The target is a halobacterial output domain-containing protein from Halobacteria, or possibly one domain of it.

Target sequence: MGTGEDPLSSAFHTDPSLVIVEHIAQKEGVDAADLCPPEYPPLHTAVDPQALDTLLAGDGDKLLREQPITVRFQYCGYEITVSSDGELVIES

Starting minibinder sequence: MKEFEKEKISFKRPFKGDDFVVYEYIVRDDGKEIFILYLYNERTGAYVTIEASSKEDAEEAIEEFMELWLKQ

Backbone model:
């Protein structure tokens, strides 16, 4: 179910934090459940996942922005850029 | 890089003691203001950059990312 089949879909059915973890796990060649300590740091060491999800996809009011909010951070050696309009870019 | 002109830099006070320092920069490009927030975790070295196109959105981002600190 949470295999990330719509990881870049706008108007999220899936929280951005979960989409990010699923994409990183895929790039690392592991299941998302295995993207965990001690091999991998948890996402909250790089960014507050609840703050990220609330800011980018919390409720309908977020979709009324004239321009998206963009958040950029590094996690597991990747540079991650995610926007409230549903775009996600992961670069190594 | 041509757009990297910082016409106005506003520092929110450093949030010392909670491992985060927040910087706010206002960049003007073609008459539009872009708010760039840098949140830096001094304990872990984690670094989050947030870009918003309105003051209201920037303030919301600060409140969300600093909620635990502000509720202490």
């Amino acid at each position: 179910m949470g295999t990330g089949e719509d990881p870049l879909s706008s108007a999220f059915h899936t929280d951005p934090s979960l989409v990010i973890v699923e994409h990183i796990a895929q790039k690392e060649g592991v299941d998302a459940a295995d993207l965990c300590p001690p091999e991998y740091p948890p996402l909250h060491t790089a960014v507050d996942p609840q703050a990220l999800d609330t800011l980018l996809a919390g409720d309908g009011d977020k979709l009324l922005r004239e321009q998206p909010i963009t958040v950029r951070f590094q996690y597991c050696g990747y540079e991650i850029t995610v926007s409230s309009d549903g775009e996600l870019v992961i670069e190594s | 890089m041509k757009e990297f002109e910082k016409e106005k830099i506003s520092f929110k006070r450093p949030f010392k003691g909670d491992d985060f320092v927040v910087y706010e920069y206002i960049v003007r490009d073609d008459g539009k203001e872009i708010f760039i927030l840098y949140l830096y975790n001094e304990r872990t070295g984690a670094y989050v950059t947030i870009e918003a196109s309105s003051k209201e959105d920037a303030e919301e981002a600060i409140e969300e990312f600093m909620e635990l600190w502000l509720k202490q």

All structures and binding outcomes here are computational estimates, and none has been measured.

What happens when the binder goes from V to Q at position 48?

Prediction: The calculation strongly disfavors it. V48 sits on the binder's fourth strand and rests against target V47, whereas with glutamine no reliable binding arrangement emerges. A polar amide is probably a poor partner for this nonpolar spot. The starting sequence remains the working design.

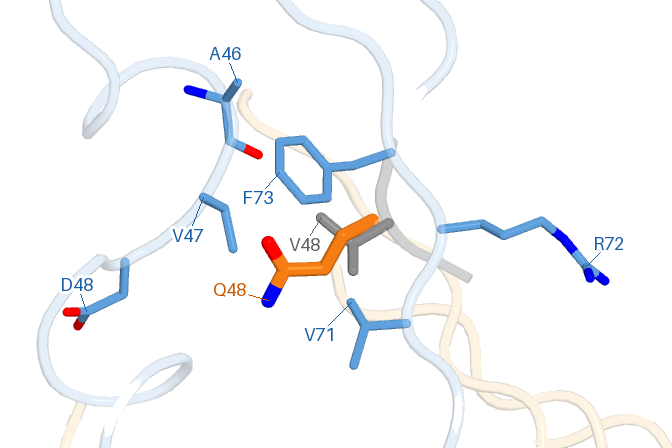
V to Q at binder position 48 near target V47, V71 and F73, with the old side chain gray, the new one orange and target residues blue. Dashes in these pictures mark polar contacts in a single prediction; the text goes by what most predictions agree on, which may be fewer bonds.

How does the binder fare with E to R at position 51, D to G at 57 and A to S at 61?

Prediction: The combination is very harmful in the model, and the complex becomes uncertain. Originally, E51 makes a backbone hydrogen bond with target T70. On the binder's helix, D57 forms a salt bridge with target R65, and A61 touches target L55. Glycine cannot make that bridge, though any of these substitutions could share the blame.

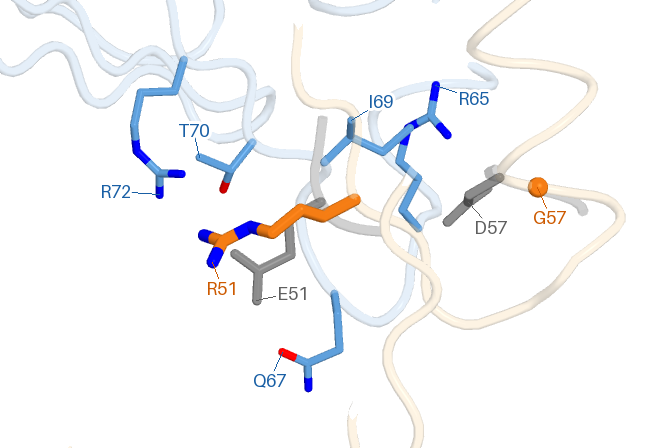
D to G at 57 and E to R at 51, laid onto the earlier pose near target R65, I69 and T70.

What about V to I at position 48?

Prediction: It is disfavored. Isoleucine still meets target V47, but its extra carbon seems to shift the fit. Binder I50 loses target V71, and binder D57 loses target I69 and its salt bridge with R65. New contacts elsewhere, including a bridge from binder E64 to target K62, apparently do not compensate. Valine stays.

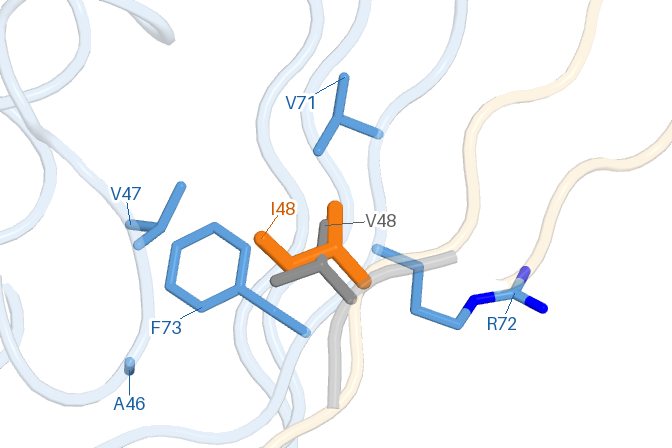
V to I at 48, beside target V47, V71 and F73.

Suppose the binder takes V to K at position 48, E to K at 60 and F to N at 65?

Prediction: A large loss is expected, with no dependable placement on the target. Binder F65 normally lies against target V47, A51, L52 and L55, while E60 pairs with target K62 and R65. The trial makes nonpolar contact residues polar and reverses a charge, so several causes are plausible.

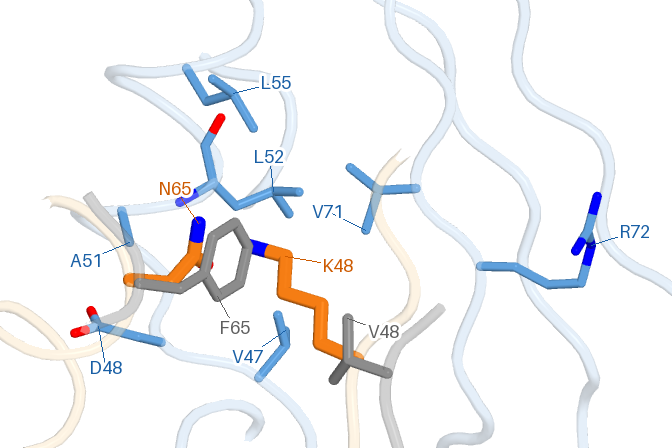
F to N at 65 and V to K at 48, overlaid on the earlier pose near target V47, A51, L52 and L55.

What does E to K at position 60 do alone?

Prediction: The calculation disfavors it. The helix glutamate touches target L55 and forms salt bridges with K62 and R65, but lysine finds no lasting partner. Binder D57 also packs less against target R65. The positive patch likely suits an acid better, and E60 is retained.

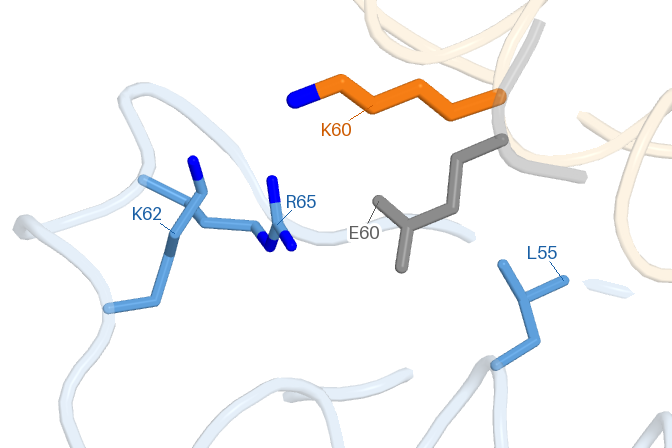
E to K at 60, with target L55, K62 and R65.

What follows from D to E at position 57?

Prediction: This substitution is predicted to be very harmful. Aspartate nestles against target R65 and I69 and forms a salt bridge with the arginine, yet glutamate yields no trustworthy complex. Both are negative, so side-chain length or local geometry presumably matters along with charge.

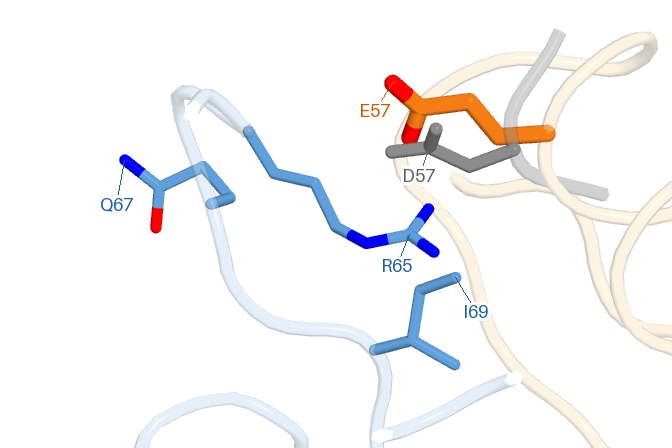
D to E at 57, placed on the earlier pose beside target R65, Q67 and I69.

How do Y to D at position 47, E to H at 64 and F to Q at 65 work together?

Prediction: They are heavily disfavored, and the model cannot settle on a bound arrangement. Binder Y47 only grazes target R72, F73 and Q74, and binder E64 touches target T54. Removing the F65 ring from its nonpolar patch is the leading suspect, although this trial does not isolate it.

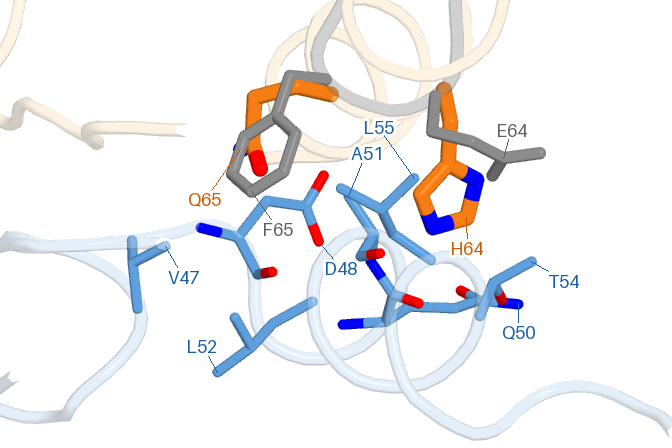
F to Q at 65 and E to H at 64, superimposed on the earlier pose near target V47, A51, T54 and L55.

Does S to A at position 53 make a difference?

Prediction: The computed outcome is essentially unchanged. This binder loop residue rests against target Q67 either way, suggesting that the hydroxyl contributes little. The working design keeps serine.

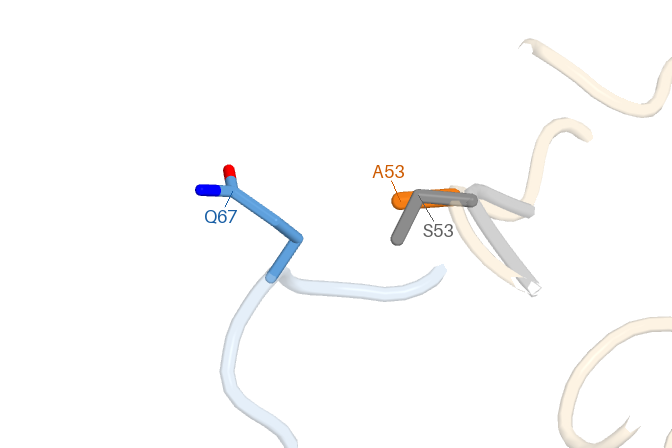
S to A at 53, next to target Q67.

What comes of E to I at position 64?

Prediction: The calculation favors it. Glutamate touches only target T54, while isoleucine also reaches A51 and L55, plausibly giving that largely nonpolar helix face a better partner. Binder I50 gains target L55 and binder W69 gains target D48, although binder D57 and E60 lose packing against target R65 and L55, respectively. I64 joins the working design.

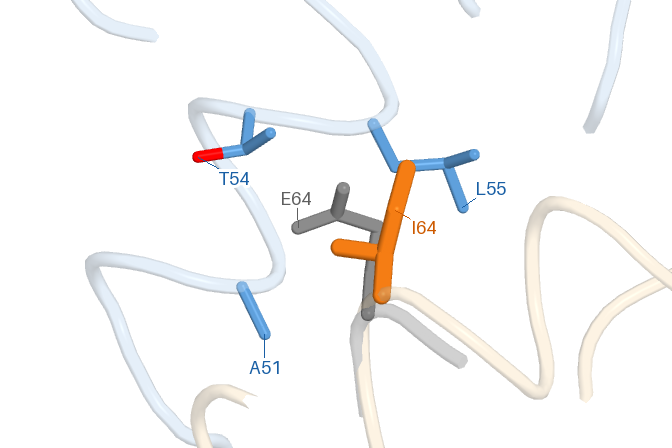
E to I at 64, facing target A51, T54 and L55.

What if the binder receives E to Q at position 24, V to I at 48 and L to F at 68?

Prediction: Together they are predicted to be helpful. Position 24, on the binder's second strand, has no persistent target contact before or after, and position 48 still meets target V47. On the helix, F68 keeps leucine's contacts with target Q50 and A51 and adds T54, while binder I50 lets go of target L55. The ring's reach may explain the gain, especially as I48 alone was disfavored earlier, but credit cannot yet be assigned. All three are carried forward.

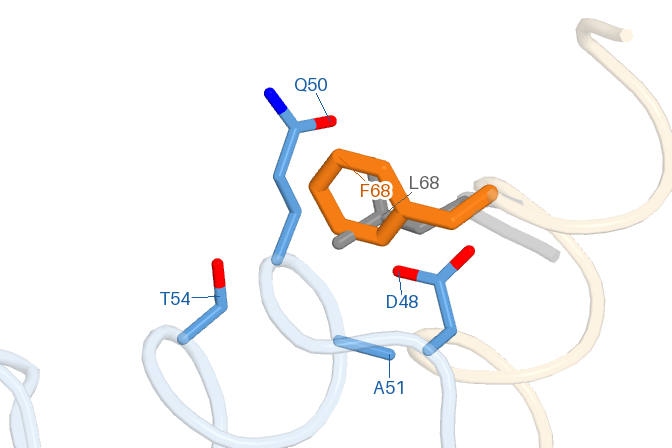
L to F at 68, near target Q50, A51 and T54.

Where do I to W at position 48, T to W at 49 and D to S at 57 lead?

Prediction: The set is strongly disfavored, leaving no credible model of the complex. Binder I48 touches target V47, and binder T49 hydrogen-bonds to target R72 backbone to backbone. Adjacent tryptophans could crowd this strand pairing, while serine gives up the D57 salt bridge with target R65. Their effects cannot be separated.

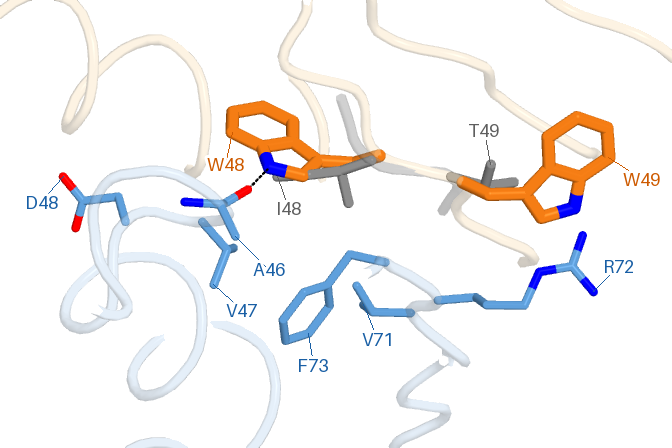
I to W at 48 and T to W at 49, near target V47, R72 and F73.

What is the effect of Y to V at position 47?

Prediction: It is expected to be helpful. Both side chains merely brush target A46 and F73, so direct contacts do not explain the gain. Neighboring binder I48 now reaches target F73, perhaps because valine, which suits β-strands, helps the strand settle. The working design adopts V47.

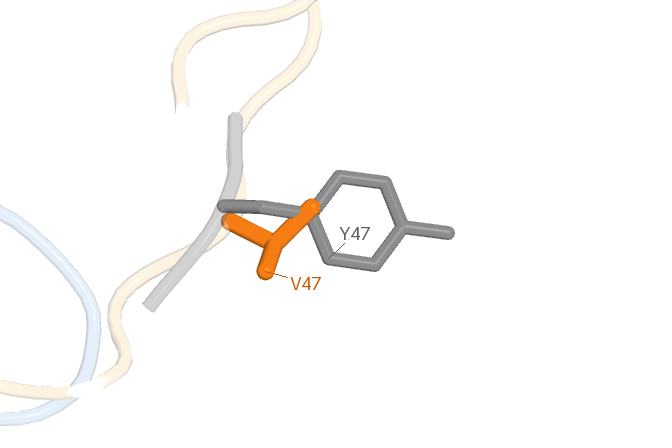
Y to V at binder position 47, with no target residue close enough to be drawn.

How about I to M at position 64?

Prediction: The model treats it as very harmful. Methionine keeps target A51 and T54 but loses L55. Binder F65 picks up target L52 and L55, yet binder I48 parts from target F73 and binder F68 from target T54. Isoleucine's compact, branched shape seems to matter beyond being nonpolar, and it stays.

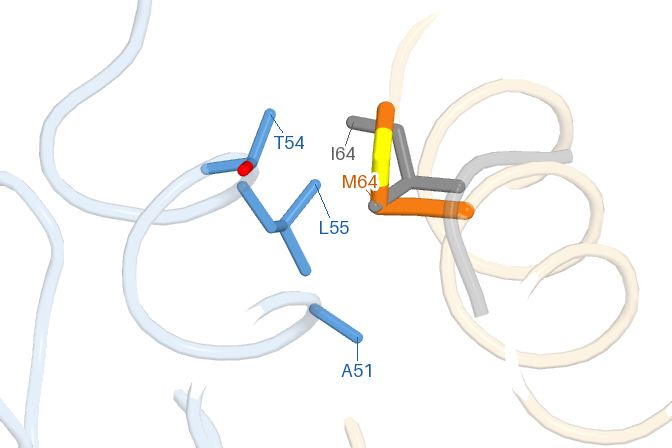
I to M at 64, alongside target A51, T54 and L55.

What results from F to L at position 68?

Prediction: This reversal is disfavored. Leucine holds on to target Q50 and A51 but misses T54, and a new salt bridge from binder E60 to target K62 does not make up the difference. Tested alone, it supports a role for the ring in the earlier gain. F68 remains.

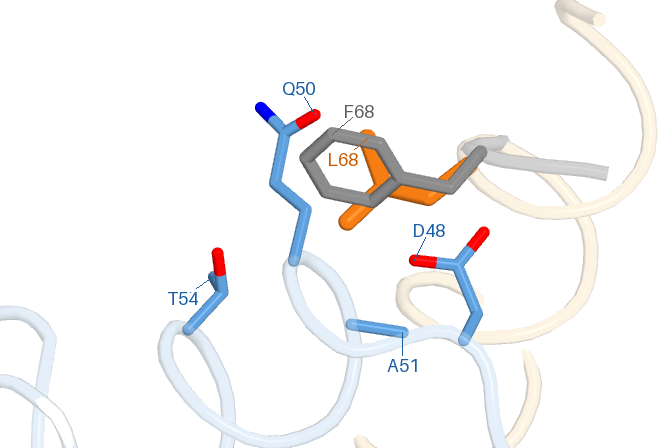
F to L at 68, beside target Q50, A51 and T54.

How does the design respond to A to L at position 46, T to N at 49 and F to I at 65?

Prediction: The calculation strongly disfavors the combination. Binder L46 still touches target A46, and N49 keeps the backbone bond to target R72 while adding packing there. However, where F65 lies against target V47 and A51, I65 only skims A51 and L55, and binder I48 loses target F73. The missing ring is a likely cause, though not a proven one.

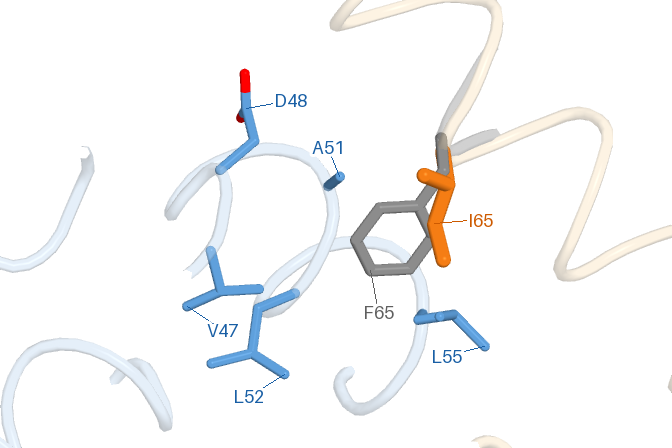
F to I at 65, near target V47, A51, L52 and L55.

What does T to I at position 49 bring?

Prediction: It is predicted to be harmless, with no clear benefit. The hydrogen bond to target R72 uses the backbone, so it survives, and isoleucine adds packing against that residue. Binder E60 gains a bridge to target K62, while binder I48 loses target F73. Threonine is kept.

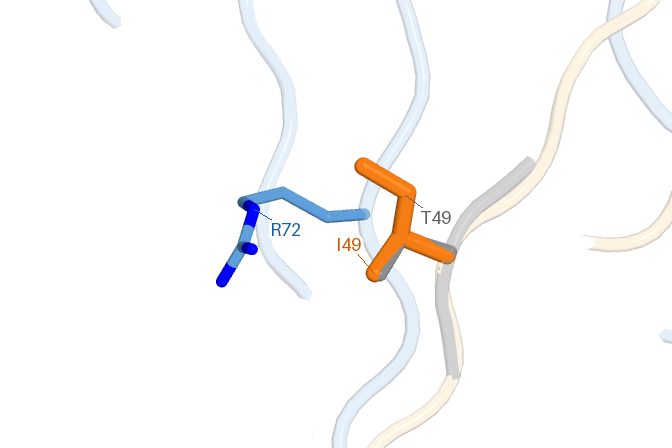
T to I at 49, next to target R72.

What happens with A to Y at position 61?

Prediction: Computed binding suffers greatly. Tyrosine keeps alanine's contact with target L55, adds I69 and hydrogen-bonds to R65, and binder F65 gains target L55. But binder I48, D57 and I64 lose target F73, I69 and A51, respectively. The bulky ring appears to win its contacts by displacing the surrounding interface, so A61 stays.

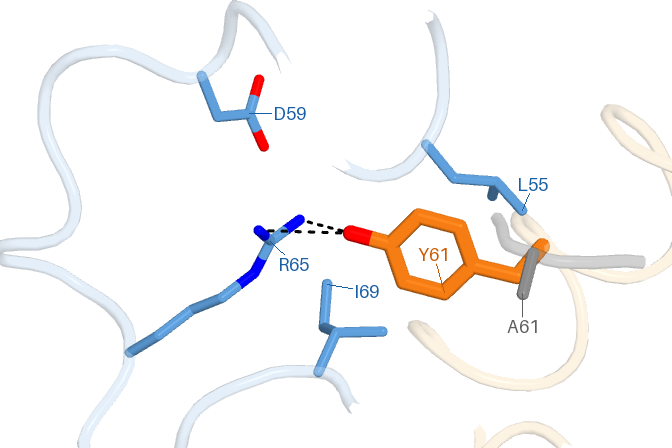
A to Y at 61, among target L55, R65 and I69.

What about combining I to M at position 48, E to R at 51 and E to K at 60?

Prediction: The calculation is about indifferent. Binder M48 keeps target V47 but not F73, and R51 preserves the backbone bond to target T70. K60 trades the bridge with target R65 for one with D59 and touches L55, though it lies near the like charges of K62 and R65. Binder S53 swaps packing on target Q67 for a hydrogen bond to its backbone, and binder F68 loses target T54. The new bridge may explain why lysine is tolerated here, unlike earlier. None of these substitutions is kept.

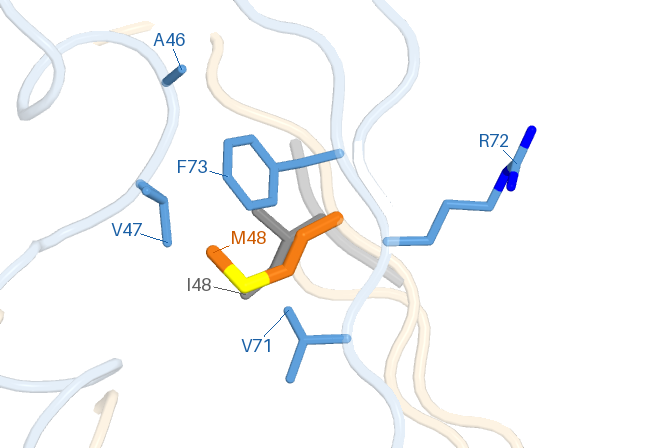
I to M at 48, near target V47, V71 and F73.

How do I to F at position 50, E to V at 51 and A to S at 61 turn out?

Prediction: They are predicted to be very harmful, and no convincing complex forms. In the working design, binder I50 sits against target V71, E51 pairs with the backbone of target T70, and A61 touches target L55. A ring might crowd the strand, or a hydroxyl might sit poorly against leucine, but neither is tested alone.

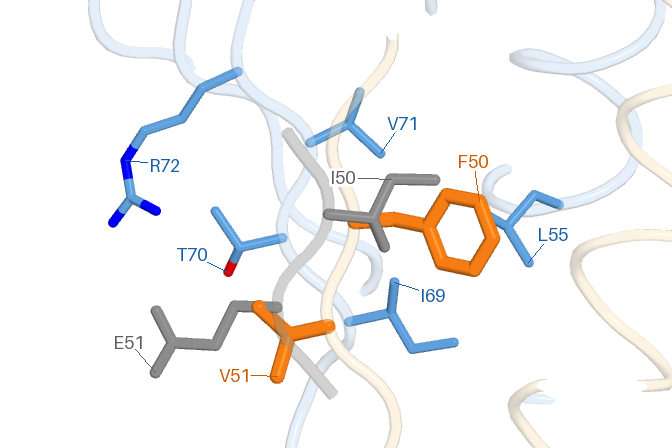
I to F at 50 and E to V at 51, laid over the earlier pose near target I69, T70 and V71.

The best design overall carries E to Q at position 24, Y to V at 47, V to I at 48, E to I at 64 and L to F at 68. The calculation strongly favors it over the start and models its interface with confidence.

Final sequence: MKEFEKEKISFKRPFKGDDFVVYQYIVRDDGKEIFILYLYNERTGAVITIEASSKEDAEEAIEIFMEFWLKQ

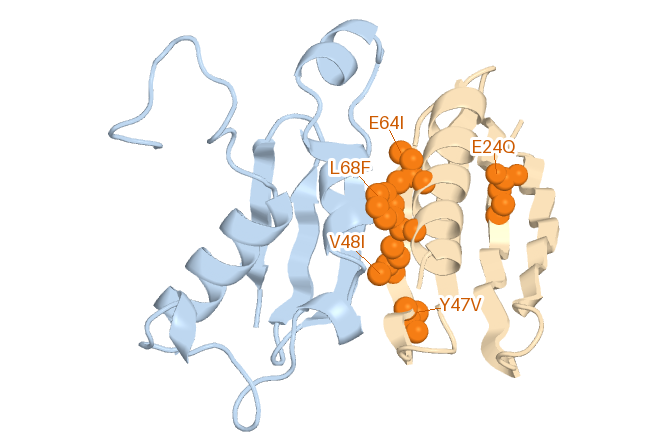
The final complex, with the target pale blue, the binder pale orange and side chains that differ from the start as orange spheres.

The predictions favor a binder that pairs a strand with the target's strand and lays a helix against its helix. Binder positions 49 and 51 supply backbone bonds to target R72 and T70 and tolerate some side-chain variation. Positions 48 and 50 suit medium-sized nonpolar residues against target V47 and V71, with the best choice at 48 depending on context. At the barely contacting binder position 47, valine is preferred to tyrosine.

On the binder's helix, the calculation favors small A61 against target L55, branched I64 across target A51, T54 and L55, and phenylalanines at 65 and 68 covering target V47, Q50, A51 and T54 between them. Target R65 is best met by the short aspartate at binder 57, supported by a more negotiable glutamate at 60.

The predictions argue against glutamine at binder 48, glutamate at 57, tyrosine at 61 and methionine at 64, and every combination that removes F65 fares badly. Extra contacts appear to pay only when the rest of the interface stays well seated.